# Reading a minibinder's interface, swap by swap

Our starting design is a 69-residue minibinder for an ERAP1-like C-terminal domain-containing protein from Actinomycetes. Every structure and binding effect here comes from computation, not experiment.

Target: FAPQIRALLDGTGPAPDGLPLDPDLRWALWTALAATGHADAPDLAAELGRDDTASGRTAHLRALTARPLPEVKGEAWRAALEDPGLSNDQLDAVIGGFRAGERRDLIAPYDDAYFAAIRGVWATRSIEIARRIVLGLFPAADSLDAVDAWLTSNADAPGALRRLVIEQRDHLARDLRVRALGVNDV

Starting design: MRRARANRLVVAAARFFFGLDEEEAEAIVRYLKALRAGRPPRRGRFRFPSDVDPALLDLALWLMDKYDR

Here is the predicted structure of the unmutated complex.
Amino acid sequence: FAPQIRALLDGTGPAPDGLPLDPDLRWALWTALAATGHADAPDLAAELGRDDTASGRTAHLRALTARPLPEVKGEAWRAALEDPGLSNDQLDAVIGGFRAGERRDLIAPYDDAYFAAIRGVWATRSIEIARRIVLGLFPAADSLDAVDAWLTSNADAPGALRRLVIEQRDHLARDLRVRALGVNDV
Amino acid sequence: MRRARANRLVVAAARFFFGLDEEEAEAIVRYLKALRAGRPPRRGRFRFPSDVDPALLDLALWLMDKYDR
């Protein structure tokens, strides 16, 4: 797939019928290449040069953050939790890149940090930022153990925060059920 | 009508990016729609390639969101 995507982006290969190669699709393709390890900073800088707009700079940030490197994920985590200068769109891009490709091997080390941080995030950040962090960085773990432990230990947490965590728990429970069935359906 | 057109675009993109024939691409789109709905995929003829990178599934979901309004 990577050579086909690159040929399309370079203008040297065939395009899917009826699918316009607009800037949004171009960035989605670059992000997929980045997330799979088939694009790096020089490629993404070149695309930024072709789409140097506010939306292009945000998409560039997302694509850079999608790269499957431990240090990239570590900086994304730090930026999301600790950089008060990120706009809402920049935070969305950092969170999206952090989660790209569902690289559990790279992001699972932050699962405990998530549950340790979210009460502080809720207490100190604006509601728009806090909601993005609580929802967007919720760990897609292999079990409900950590979220259930947090809910038990944090019965006194703000009700609005608890409702968001419960909603994410319910989503994970459904996802775990689907994973068990879909993997075995041949 | 919009749903039918968007479905064809998503299927065409899946054929291109995953290198699948039309029947296989339609099966993946049905699988992903079931996954989004929280329903288990139906038992059947679909064989999900074990080596499909999750980032390509993210791309397929992005295409569905953009074109399957």

The binder's first helix lays Phe16 and Phe17 against a hydrophobic patch around target Leu8. Its third helix sets Leu59 and Trp62 beside target Ala28, while Lys66 pairs with target Asp22 and Asp24. A loop passes the target's C-terminal end. We compare each candidate with the reference, the best design so far.

## 1. Positions 16 and 46

Q: Phe16 rests on target Leu8 and Pro14 through Pro16; Phe46 grazes the target's tail. Would Phe16→Ala with Phe46→Leu bind better or worse?

A: Neither; the prediction is about the same. Ala16 keeps only target Pro16, and Leu46 has no steady partner. Both rings seem dispensable.

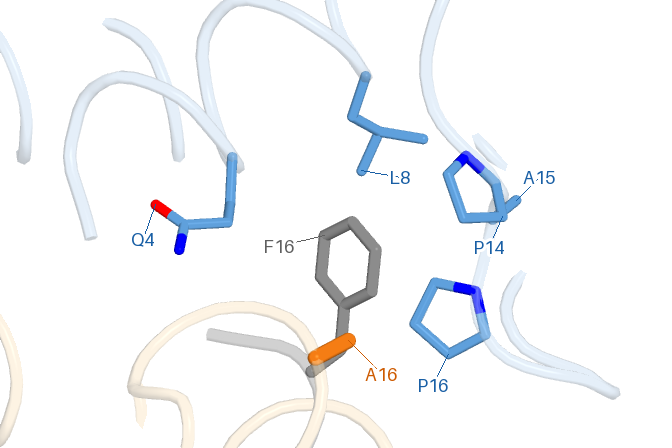
Phe16→Ala near target Leu8 and Pro16, with the old side chain gray, the new orange and target residues blue. In every panel, a dashed line is a polar contact in that particular model; only those that persist from model to model count as bonds in the text.

## 2. Positions 17, 56 and 58

Q: Phe17 touches target Ile5, Leu8 and Leu29, Leu56 meets target Phe1, and Asp58 hydrogen-bonds to target Gly101's backbone. Do Phe17→Leu, Leu56→Asn and Asp58→Thr improve, impair or maintain binding?

A: They likely impair it severely. No reliable binding arrangement emerges. Disturbing hydrophobic packing and a hydrogen bond together may be too much, but we cannot single out a swap.

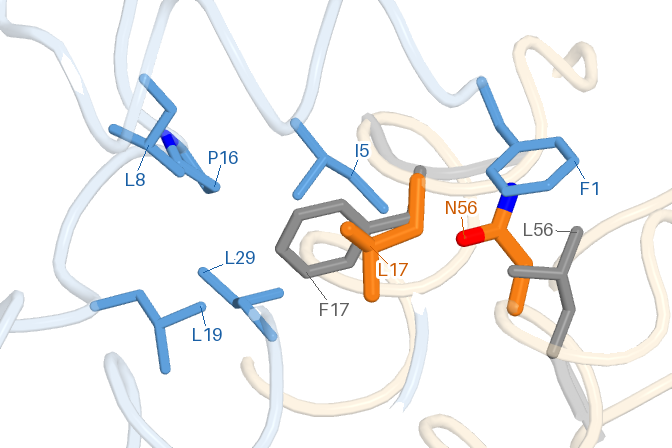
Phe17→Leu and Leu56→Asn, overlaid on the earlier pose, near target Phe1, Ile5 and Leu8.

## 3. Positions 42 and 43

Q: Both loop arginines only brush target Asp185. With Arg42→Asn and Arg43→Tyr, would binding get stronger?

A: No, predicted binding stays about the same. Asn42 finds no lasting contact, and Tyr43 skims target Gly182 and Asp185. There was probably little to lose.

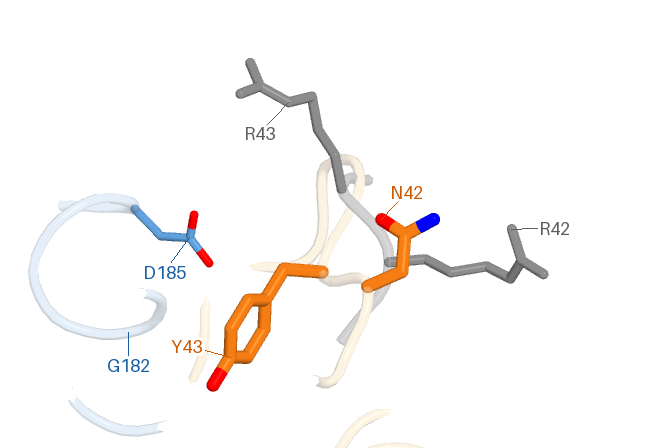
Arg42→Asn and Arg43→Tyr near target Gly182 and Asp185.

## 4. Position 31

Q: Tyr31, in the second helix, has no steady target contact. Would Tyr31→Phe lose grip?

A: No, its modelled grip is essentially unchanged. Phe31 also stays clear, so the hydroxyl appears unnecessary.

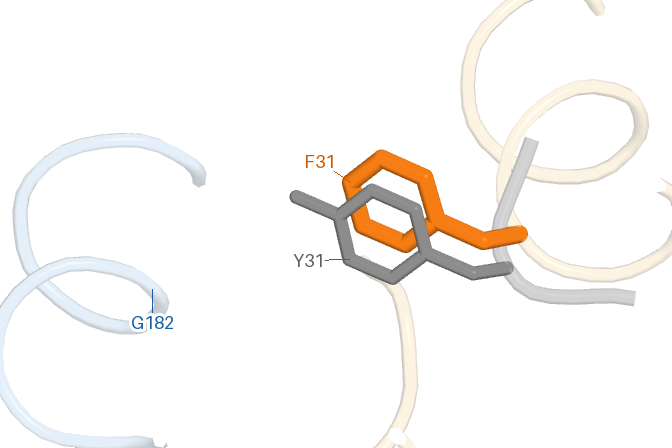
Tyr31→Phe with target Gly182.

## 5. Positions 17 and 63

Q: Phe17 sits on target Ile5, Leu8 and Leu29, while Leu63 in the third helix grazes target Leu25. Does Phe17→Ile with Leu63→Ile favour binding?

A: It favours predicted binding, and becomes the reference. Ile63 settles onto target Leu25, while Ile17 merely brushes target Phe1. Branched side chains may seat the helices better, though neither swap is tested alone.

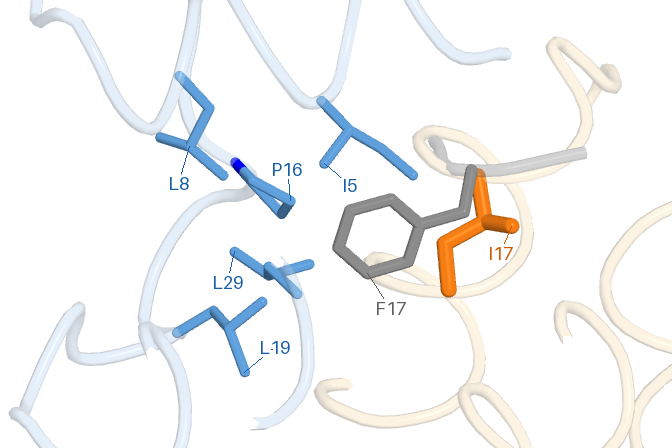
Phe17→Ile near target Ile5, Leu8 and Leu29.

## 6. Position 40

Q: In this reference, loop residue Pro40 lacks a steady partner. Would Pro40→Val bind better or worse?

A: Better, by prediction, so we keep it. Val40 meets target Val186, and binder Arg42 and Arg43 form salt bridges with target Glu102. Removing proline's backbone constraint plausibly lets the loop resettle.

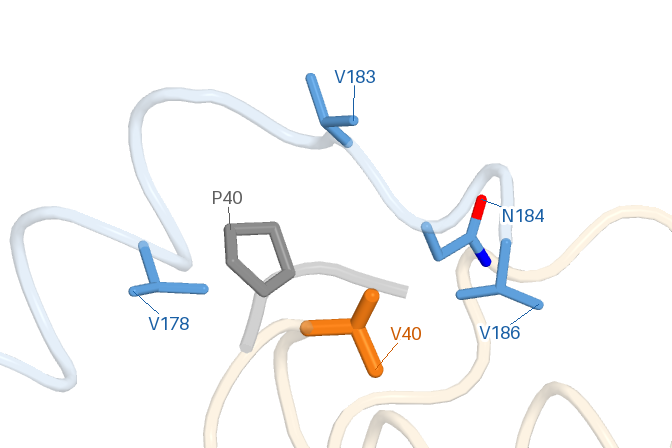
Pro40→Val near target Val178, Asn184 and Val186.

## 7. Positions 30 and 46

Q: Arg30 grazes target Val186, and Phe46 now leans on target Asn184. What do you estimate for Arg30→Glu with Phe46→Leu?

A: Binding is likely maintained. Neither replacement holds a contact, and binder Arg43 trades target Glu102 for Val178. The lost contacts seem peripheral.

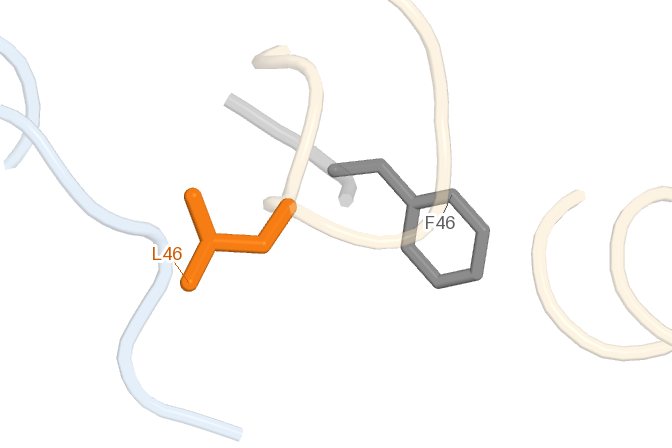
Phe46→Leu, with the old binder overlaid on the new pose and no target residue close enough to draw.

## 8. Positions 34 and 59

Q: Ala34 touches target Val186; Leu59 lies on target Ala28, Leu29 and Ala32. Would Ala34→Leu with Leu59→Phe strengthen binding?

A: No, computed binding is about level. Leu34 loses its contact, and Phe59 shifts from target Ala32 toward Leu25. Binder Ile17 gains packing as Phe16 loses some, so the changes may cancel.

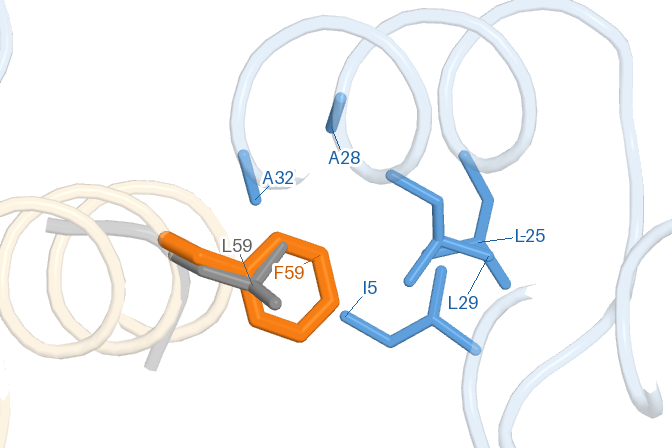
Leu59→Phe among target Leu25, Ala28, Leu29 and Ala32.

## 9. Position 9

Q: Leu9, in the first helix, lies against target Gly18 and Leu19. Would Leu9→Phe lose grip?

A: Yes, its grip is predicted to loosen. Phe9 keeps the same partners, while binder Arg43 loses its bridge to target Glu102. The ring may fit this target loop poorly, but the contacts leave the cause unclear.

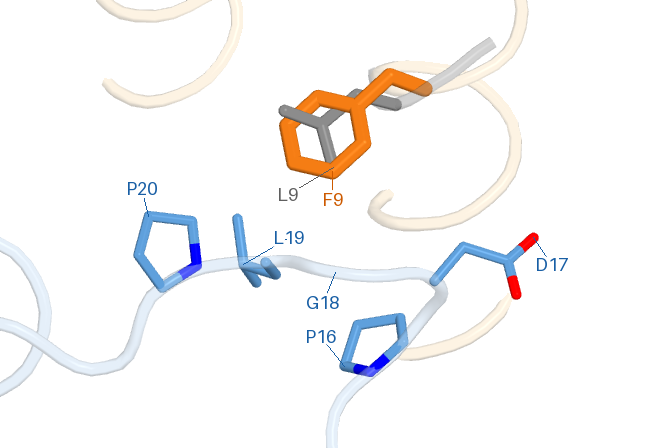
Leu9→Phe beside target Gly18 and Leu19.

## 10. Positions 7, 16 and 56

Q: Asn7 has no steady partner, Phe16 covers target Gln4, Ile5, Leu8 and Pro16, and Leu56 meets target Phe1. Do Asn7→Asp, Phe16→Ala and Leu56→Gln favour or disfavour binding?

A: The prediction says neither. Asp7 stays clear, Ala16 retains target Pro16, and Gln56 still reaches target Phe1. New packing by binder Ala12 and Ile17 may offset the missing ring.

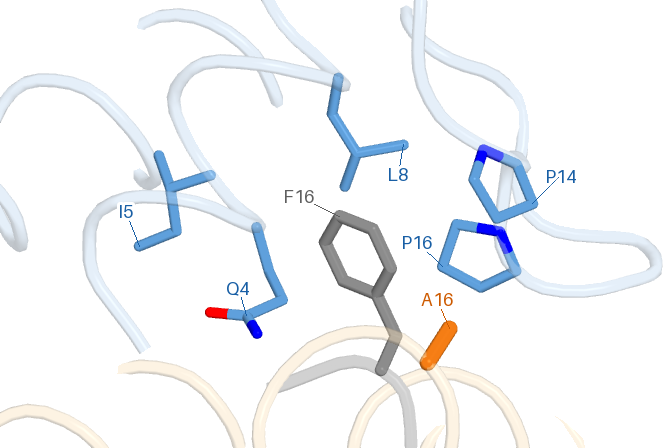
Phe16→Ala near target Gln4, Ile5, Leu8 and Pro16.

## 11. Position 41

Q: Loop residue Pro41 rests on target Val178. Would Pro41→Glu bind better or worse?

A: Neither; we expect similar binding. Glu41 forms a salt bridge with target Arg174, but binder Arg45 loses its backbone hydrogen bond to target Asn184, perhaps an even trade.

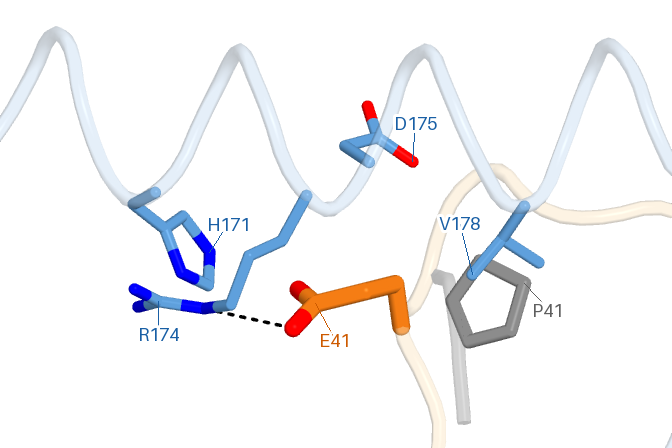
Pro41→Glu near target Arg174, Asp175 and Val178, with the old binder overlaid on the new pose.

## 12. Position 39

Q: Arg39, in the loop, holds no steady contact. Does Arg39→Ala improve, impair or maintain binding?

A: It likely maintains it. Ala39 also lacks a partner, and binder Arg43 moves from target Glu102 to Ala140. That salt bridge again looks expendable.

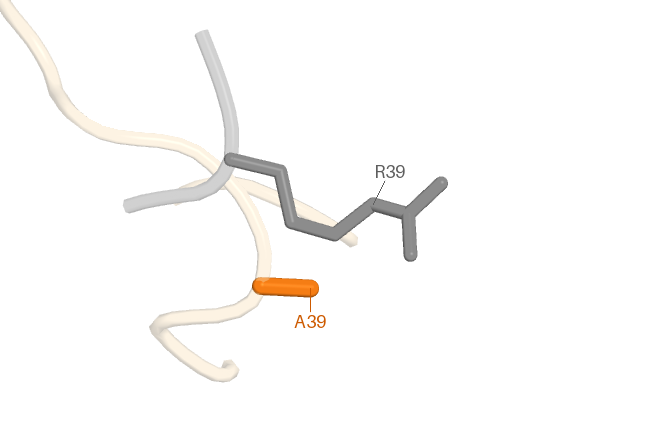
Arg39→Ala, with no target residue close enough to draw.

## 13. Positions 41 and 66

Q: Pro41 touches target Val178, and Lys66 bridges to target Asp22 and Asp24. Would Pro41→Asp with Lys66→Arg strengthen binding?

A: Yes, predicted binding strengthens, giving a new reference. Asp41 pairs with target Arg179, despite the like charge of target Asp175 nearby. Arg66 keeps both bridges and adds packing against Asp24. Binder Arg43 now engages target Asp142 and Ala140's backbone. Better charge pairing may explain the gain, with either swap contributing.

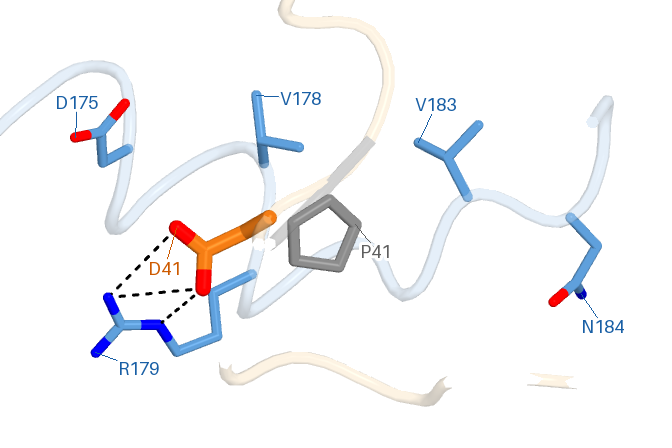
Pro41→Asp near target Asp175, Val178 and Arg179.

## 14. Positions 16, 18 and 44

Q: Phe16 covers target Gln4, Ile5, Leu8 and Pro16, Phe18 has no steady partner, and Gly44 skims target Arg179. Would Phe16→Ile, Phe18→Leu and Gly44→Asn lose grip?

A: No, the modelled grip tightens, and all three carry forward. Ile16 lies along target Pro14 through Pro16, and Leu18 brushes target Phe1. Asn44 hydrogen-bonds to the backbone of target Val178, Arg179 and Gly182. Its amide may cap that target helix, though we cannot separate the swaps.

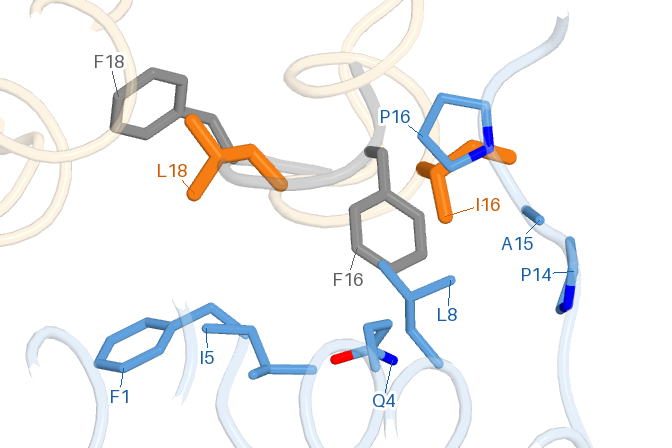
Phe16→Ile and Phe18→Leu near target Phe1, Ile5, Leu8 and Pro16.

## 15. Positions 18 and 31

Q: Leu18 brushes target Phe1, and Tyr31 grazes target Val186. Does Leu18→Phe with Tyr31→Asp favour binding?

A: It strongly disfavours predicted binding, so the reference stands. Phe18 has no steady contact, and Asp31 still grazes Val186; contacts explain little. Earlier references tolerated Phe18, so suspicion falls on Asp31, which might destabilize its helix or repel the target's acidic tail.

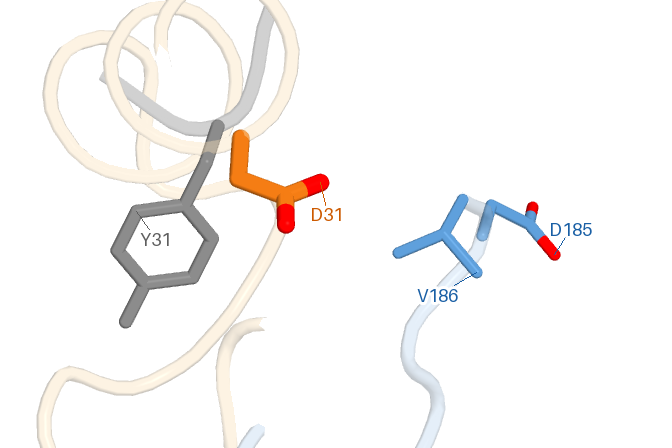
Tyr31→Asp near target Asp185 and Val186.

## What this target wants

Candidate 14 is the best design, predicted to bind far better than the start. It carries Phe16→Ile, Phe17→Ile, Phe18→Leu, Pro40→Val, Pro41→Asp, Gly44→Asn, Leu63→Ile and Lys66→Arg.

Final design: MRRARANRLVVAAARIILGLDEEEAEAIVRYLKALRAGRVDRRNRFRFPSDVDPALLDLALWIMDRYDR

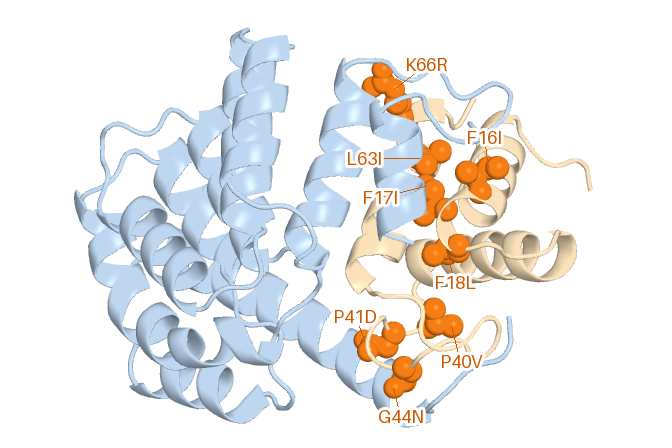
The final complex, target pale blue and binder pale orange, with side chains changed from the start as orange spheres.

The predictions favour aliphatic side chains at binder positions 9, 16 and 17, against target Ile5 and the loop from Pro14 to Leu19. In the third helix, they favour hydrophobic residues at 59 and 63, Asp58 at target Gly101, and arginine at 66 facing target Asp22 and Asp24. Trp62 and Tyr67 pack alongside but were never varied.

In the loop, they favour valine at 40, aspartate at 41 opposite target Arg179, and asparagine at 44 to meet the target's backbone. Among the improvements, only Val40 was tested alone.

They argue against phenylalanine at 9 and, less certainly, aspartate at 31 or changing 17, 56 and 58 together. An added salt bridge alone does not guarantee a predicted gain.